# Mutating a nanobody against TsaE

The target is the tRNA threonylcarbamoyladenosine biosynthesis protein TsaE from Cytophagales: MILNVDHLDELDTVAHQLLAEGRQRPVWLLDGEMGAGKTTLIKALCRALGVVSTVHSPTFSIVNEYTTHEGHSVYHFDCYRLKNEAEALDIGIEEYFASGDYCFIEWPERIMSLWPAMYYQIQLSVDTDGHRIIEAEIV

The starting binder is a nanobody, numbered sequentially along its chain: EVQLVESGGGLVQPGGSLRLSCAASGFTFSDKTMGWFRQAPGQEREFVALIVKSDDSTDYEDSAKGRFTISRDNAKNTVYLQMNSLKPEDTGVYFCAAARWLTKRIRDFDYWGQGTQVTVSS

In silico complex, binder last:
Amino acid sequence: MILNVDHLDELDTVAHQLLAEGRQRPVWLLDGEMGAGKTTLIKALCRALGVVSTVHSPTFSIVNEYTTHEGHSVYHFDCYRLKNEAEALDIGIEEYFASGDYCFIEWPERIMSLWPAMYYQIQLSVDTDGHRIIEAEIV
Amino acid sequence: EVQLVESGGGLVQPGGSLRLSCAASGFTFSDKTMGWFRQAPGQEREFVALIVKSDDSTDYEDSAKGRFTISRDNAKNTVYLQMNSLKPEDTGVYFCAAARWLTKRIRDFDYWGQGTQVTVSS
Repeated sequence: MILNVDHLDELDTVAHQLLAEGRQRPVWLLDGEMGAGKTTLIKALCRALGVVSTVHSPTFSIVNEYTTHEGHSVYHFDCYRLKNEAEALDIGIEEYFASGDYCFIEWPERIMSLWPAMYYQIQLSVDTDGHRIIEAEIV
Repeated sequence: EVQLVESGGGLVQPGGSLRLSCAASGFTFSDKTMGWFRQAPGQEREFVALIVKSDDSTDYEDSAKGRFTISRDNAKNTVYLQMNSLKPEDTGVYFCAAARWLTKRIRDFDYWGQGTQVTVSS
């Protein structure tokens, strides 16, 4: 799937399109440069999933937990500041991946040895005109 | 025209070392995942090592860990594979490859070199 995003108000539609394709894969790997819009897209995905509240653990700075109005958990992992994969293992990241709840992972290259066999792959890029290109594939 | 050109292969005794180089041209090198793959006679091409475009994170197949080191020089558009403690099982043709995705799957590598032969024998 390839999506062109010209304006930020398109992101809710984009999020629904991505969820329609990617719903069979709870773990999503979001690849893209800093400033490409990964976090903004994750916020749109959370809106599309019906997230109504944040459940934070200040002890685990790399994971944010959200709850949908239906009571399901959604997890957002930001691996940018991980020192090593041992930190991800210490928080039980493999248990999150096995939970069946959505896991949106920024900077997934920081945990390459921990990737599940099956995931939804997303590439965010910015073209020469400043527009976002979102490419997605079921793995 | 996209080109990946491997060099540095040869014949080496068990326990020896080789350094492979892959010179890239015809694409934006710094935004690609670069990888090394090998193929022994009569076998499928298998993953050896990769290095990602950002922060130079790496991954290796299990038998290469601790013996092989992948690195890249974006100024020279070159990726390297330092191979130490070579074993006869490492014999094969080594291919450099590039992918636009952050990936570990061979099918996602769009550009391939022609390969350089590595032979480890006594």

The site spans helical target residues (P108, E109, R110, M112), loop residue W115 and strand residues including D31, Q121, Q123 and E137. The binder's CDR2 loop lies against the helical part, while CDR3 reaches from there to the strands. All structures and outcomes here are computed predictions, not assay results. Each candidate modifies the current lead, the best design so far.

1. L102A shortens a CDR3 leucine that rests against target D31, P108, E109 and W115, with backbone hydrogen bonds to D31 and Q121. If the binder undergoes this mutation, the complex is predicted to form far less readily, and no reliable pose emerges. Alanine probably leaves too much of the leucine's space empty. The starting design remains the current lead.

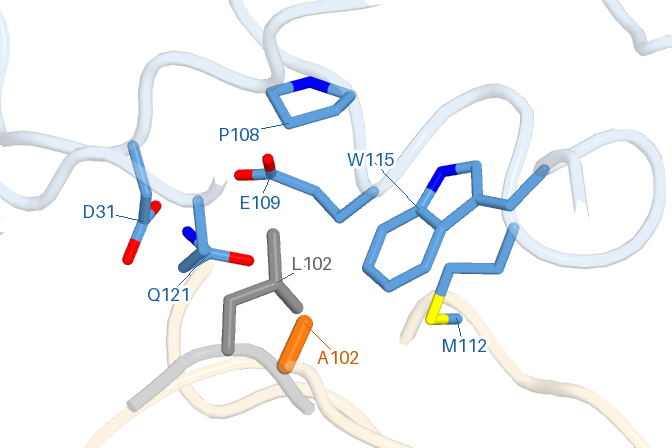
L102A, with the old side chain gray, the new one orange, and target residues including D31, P108 and W115 blue. In every panel, a dashed line is a polar contact in that particular model; a bond that most other predictions lack is treated as absent in the text.

2. K32R replaces a CDR1 lysine that has no steady contact with the target. The model estimates that binding is about the same, so the mutation is not kept. Arginine also finds no lasting partner, which likely explains the indifference.

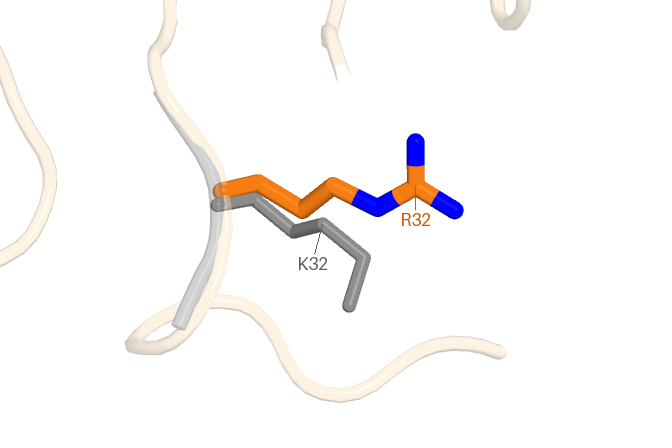
K32R, with no target residue near enough to draw.

3. W101R removes a CDR3 tryptophan lying across target Q121, Q123, E135 and A136. In this variant, the binder's predicted hold is essentially unchanged, and the current lead stays. Arginine only grazes target Q123 and E135. Its attraction to this acidic region may offset the lost packing.

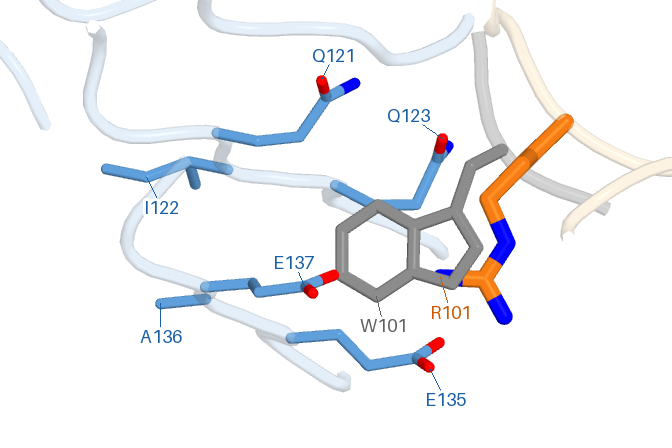
W101R beside target Q121, Q123, E135 and E137.

4. K53Y and L102W replace a CDR2 lysine salt-bridged to target E33 and the leucine against target P108 and W115. With both mutations, the complex is expected to form far less readily, and they are dropped. The binder cannot be placed with confidence. Tryptophan may be too bulky, but the lost charge could also matter.

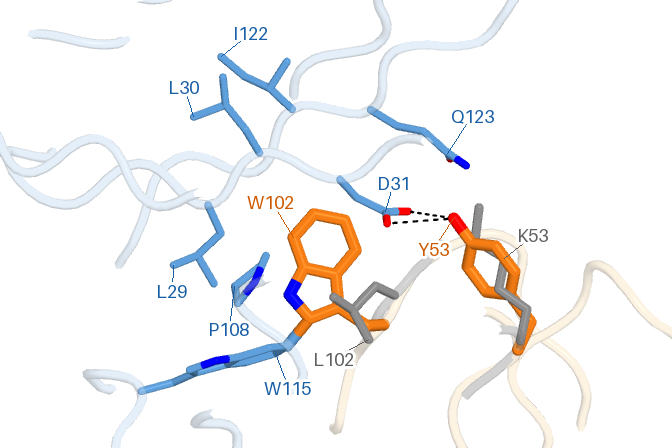
L102W and K53Y, with target D31, P108, W115 and Q123.

5. S57Y enlarges a CDR2 serine touching target E109. The model estimates diminished binding, so serine stays. Tyrosine reaches target M112, but binder L50 and D59 lose that methionine and binder V52 loses target E109. Binder D31 also approaches the like-charged target E33. The ring seems to displace its neighbours.

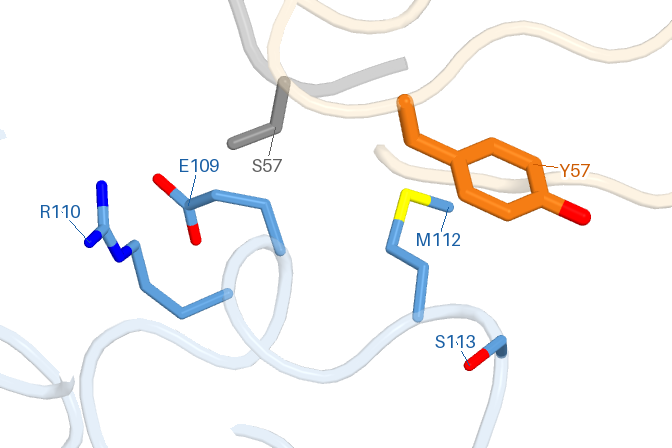
S57Y near target E109, R110, M112 and S113.

6. R100K and L102N alter a CDR3 arginine paired with target E135 and the leucine beside target W115. This variant's predicted hold is far weaker, and neither mutation is kept. No dependable pose results. Polar asparagine plausibly suits the leucine's partly hydrophobic surroundings poorly, though the two effects cannot be separated.

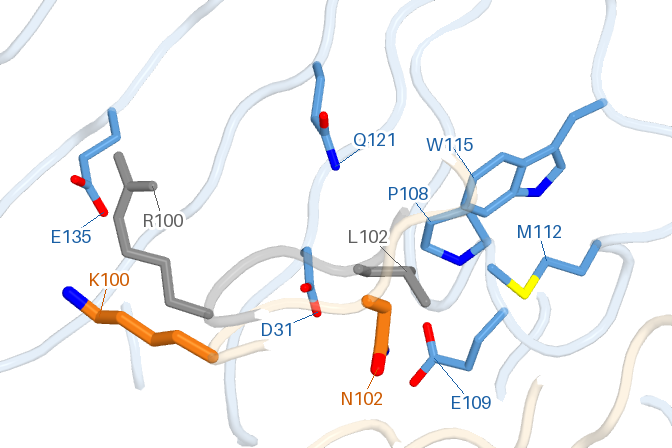
L102N and R100K, with target P108, W115 and E135.

7. K104R changes a CDR3 lysine that hydrogen-bonds to the backbone of target M112 and leans on W115. With this mutation, the complex is predicted to form less readily, so lysine stays. Arginine makes no stable contact, and binder V52 loses target M112, although binder L102 gains it. Since charge is conserved, lysine's shape probably matters.

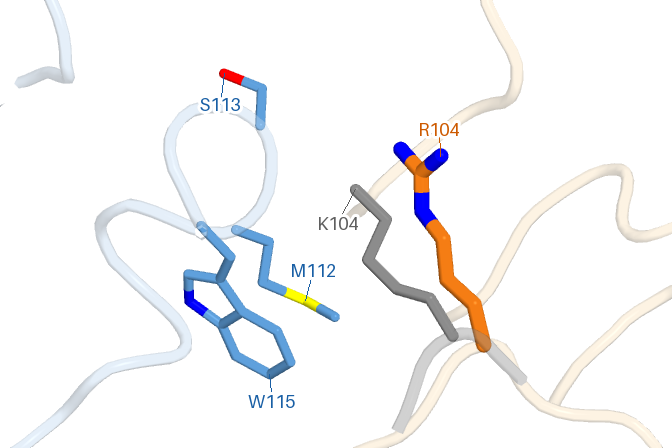
K104R beside target M112, S113 and W115.

8. L50M and W101Y change a CDR2 leucine touching target M112 and the tryptophan over target Q121 and Q123. The model estimates greatly diminished binding, and the pair is discarded. Without a trustworthy pose, contacts cannot explain the loss or assign it to either mutation.

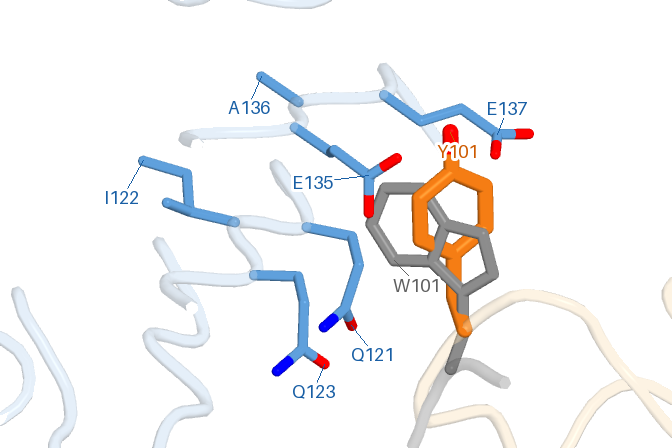
W101Y beside target Q121, Q123 and E135.

9. L102K puts a charge in place of the leucine among target D31, P108, E109 and W115. In this variant, the modelled hold is far weaker, so leucine stays. The pose is uncertain. Despite the nearby acids, burying a charge here probably costs more than it returns.

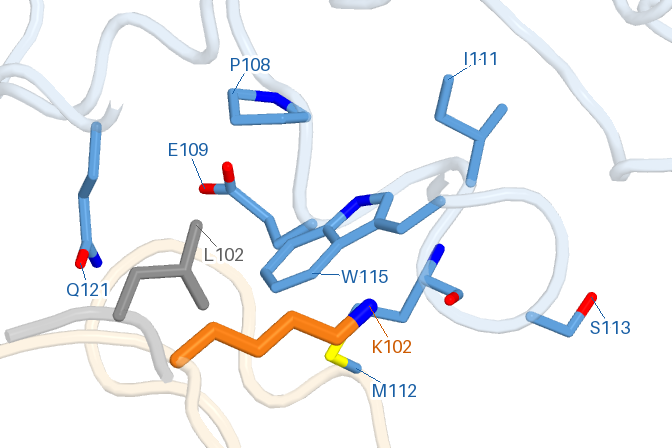
L102K laid onto the earlier design's pose, with target P108, E109 and W115.

10. L102H substitutes a polar ring for the same leucine against target P108 and W115. If the binder takes this mutation, the complex is expected to form far less readily, and the starting design still leads. Again no convincing pose appears. A flat, polar side chain seems a poor match for space that fits a branched hydrocarbon.

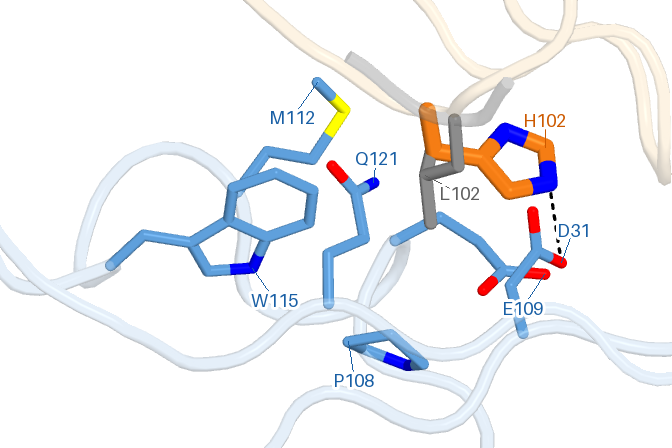
L102H among target D31, P108, E109 and W115.

11. K104R and D108G replace the lysine contacting target M112 and W115 and a CDR3 aspartate close to the like-charged target E137. The model estimates reduced binding, so both are dropped. Binder R104 touches target M112 without the hydrogen bond, and G108 has no steady partner. Binder W101 gains target I122, while binder V52 loses M112. Any relief of repulsion apparently fails to offset K104R, which is also unfavourable alone.

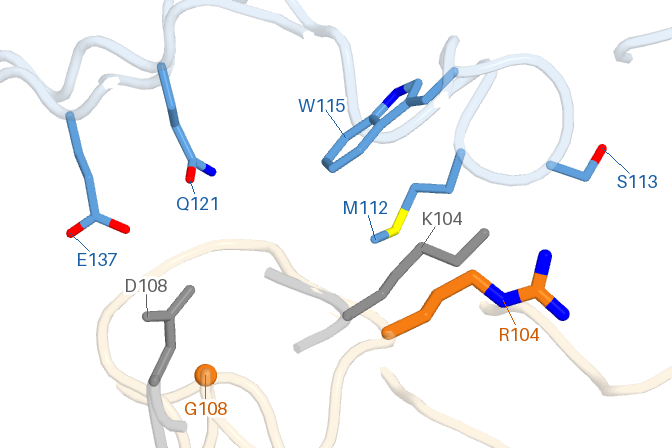
K104R and D108G, with target M112, W115 and E137.

12. K53L and W101R replace the lysine paired with target E33 and the tryptophan covering target Q121 and Q123. This variant's predicted hold is stronger, and it becomes the current lead. Binder R101 forms a salt bridge with target E137, while L53 makes no lasting contact. Binder L102 gains target M112, but binder S54 and R100 lose their bonds to target E109 and E135, respectively. Because W101R alone is neutral, the gain seems to need K53L, perhaps by letting the binder settle differently.

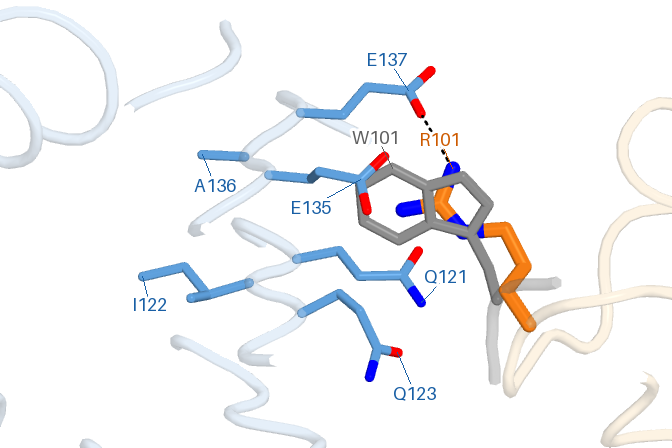
W101R near target Q121, Q123, E135 and E137.

13. V52A trims a CDR2 valine that now touches target M112. With this mutation, the complex is predicted to form more readily, and it is carried forward. Alanine sits against target E109, and binder S54 regains its hydrogen bond to that glutamate, although binder L102 loses target M112. The smaller side chain may let CDR2 fit closer to the helix.

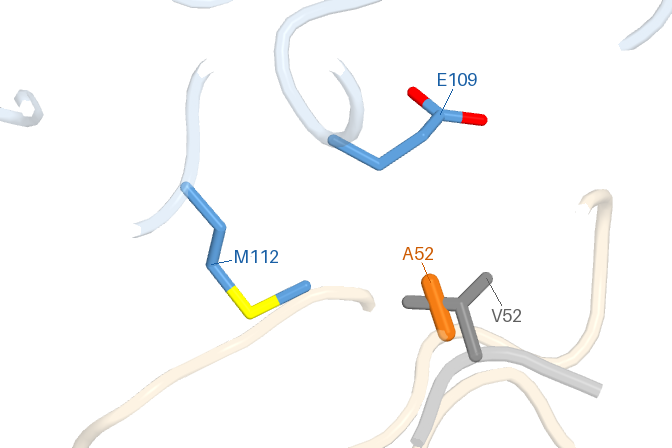
V52A beside target E109 and M112.

14. K32R returns in a lead where the lysine forms a salt bridge with target D31 and touches Q123. The model estimates sharply diminished binding, so lysine stays. Arginine keeps neither contact, and binder K104 loses packing against target M112, though binder L102 gains a backbone hydrogen bond to target D31. The contrast with candidate 2 suggests that a conservative swap becomes costly once the residue has partners.

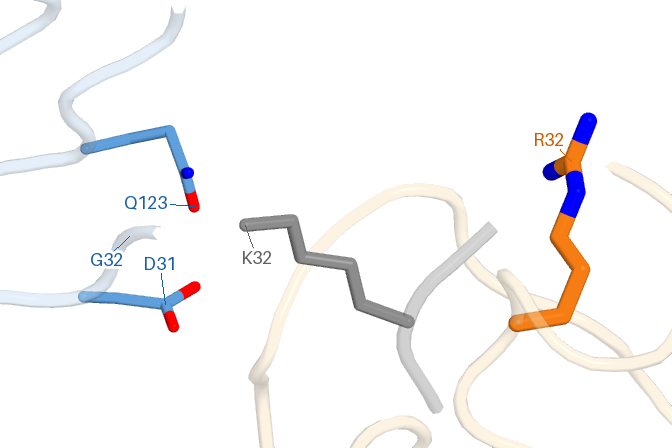
K32R near target D31, G32 and Q123.

15. D55T replaces a CDR2 aspartate that pairs with target R110 but lies near the negative E109. In this variant, the predicted hold is stronger, making it the current lead. Threonine nestles against target W107, E109 and R110. Added packing and relief of repulsion probably outweigh the lost salt bridge.

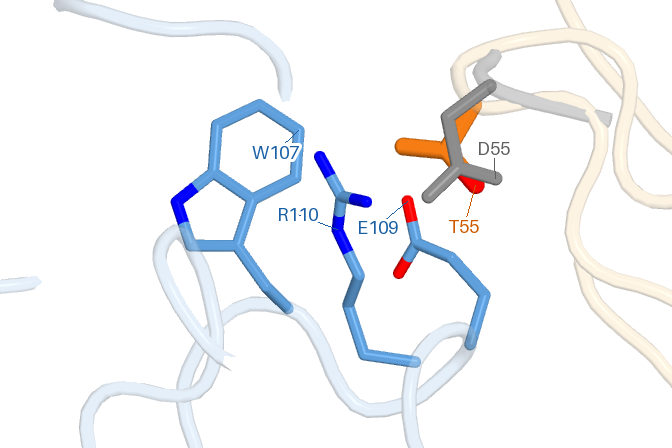
D55T beside target W107, E109 and R110.

The best design overall carries V52A, K53L, D55T and W101R: EVQLVESGGGLVQPGGSLRLSCAASGFTFSDKTMGWFRQAPGQEREFVALIALSTDSTDYEDSAKGRFTISRDNAKNTVYLQMNSLKPEDTGVYFCAAARRLTKRIRDFDYWGQGTQVTVSS

It is predicted to bind far better than the start, with moderate confidence in the modelled interface.

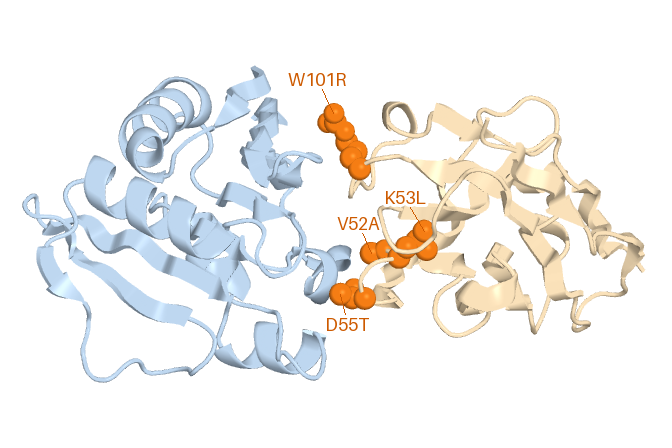
The final complex, with the target pale blue, the binder pale orange and the mutated side chains as orange spheres.

In CDR3, the predictions favour leucine at binder position 102, against target D31, E109 and W115. Every candidate replacing it fares far worse, although only alanine, lysine and histidine are tried alone. Position 104 prefers lysine to arginine for reaching the backbone of target M112. Binder R101, R105 and R107 supply positive charges that pair with target E137.

In CDR2, the predictions favour small, uncharged residues around target E109, namely binder A52, S54, T55 and S57, with binder L50 and D59 against target M112. Leucine at binder position 53 is favoured alongside R101, despite lacking a steady contact. Avoid a bulky ring at 57 and a negative charge at 55. Keep binder K32 too: it has no steady contact in the final model, but arginine there is predicted to be very costly in a closely related design.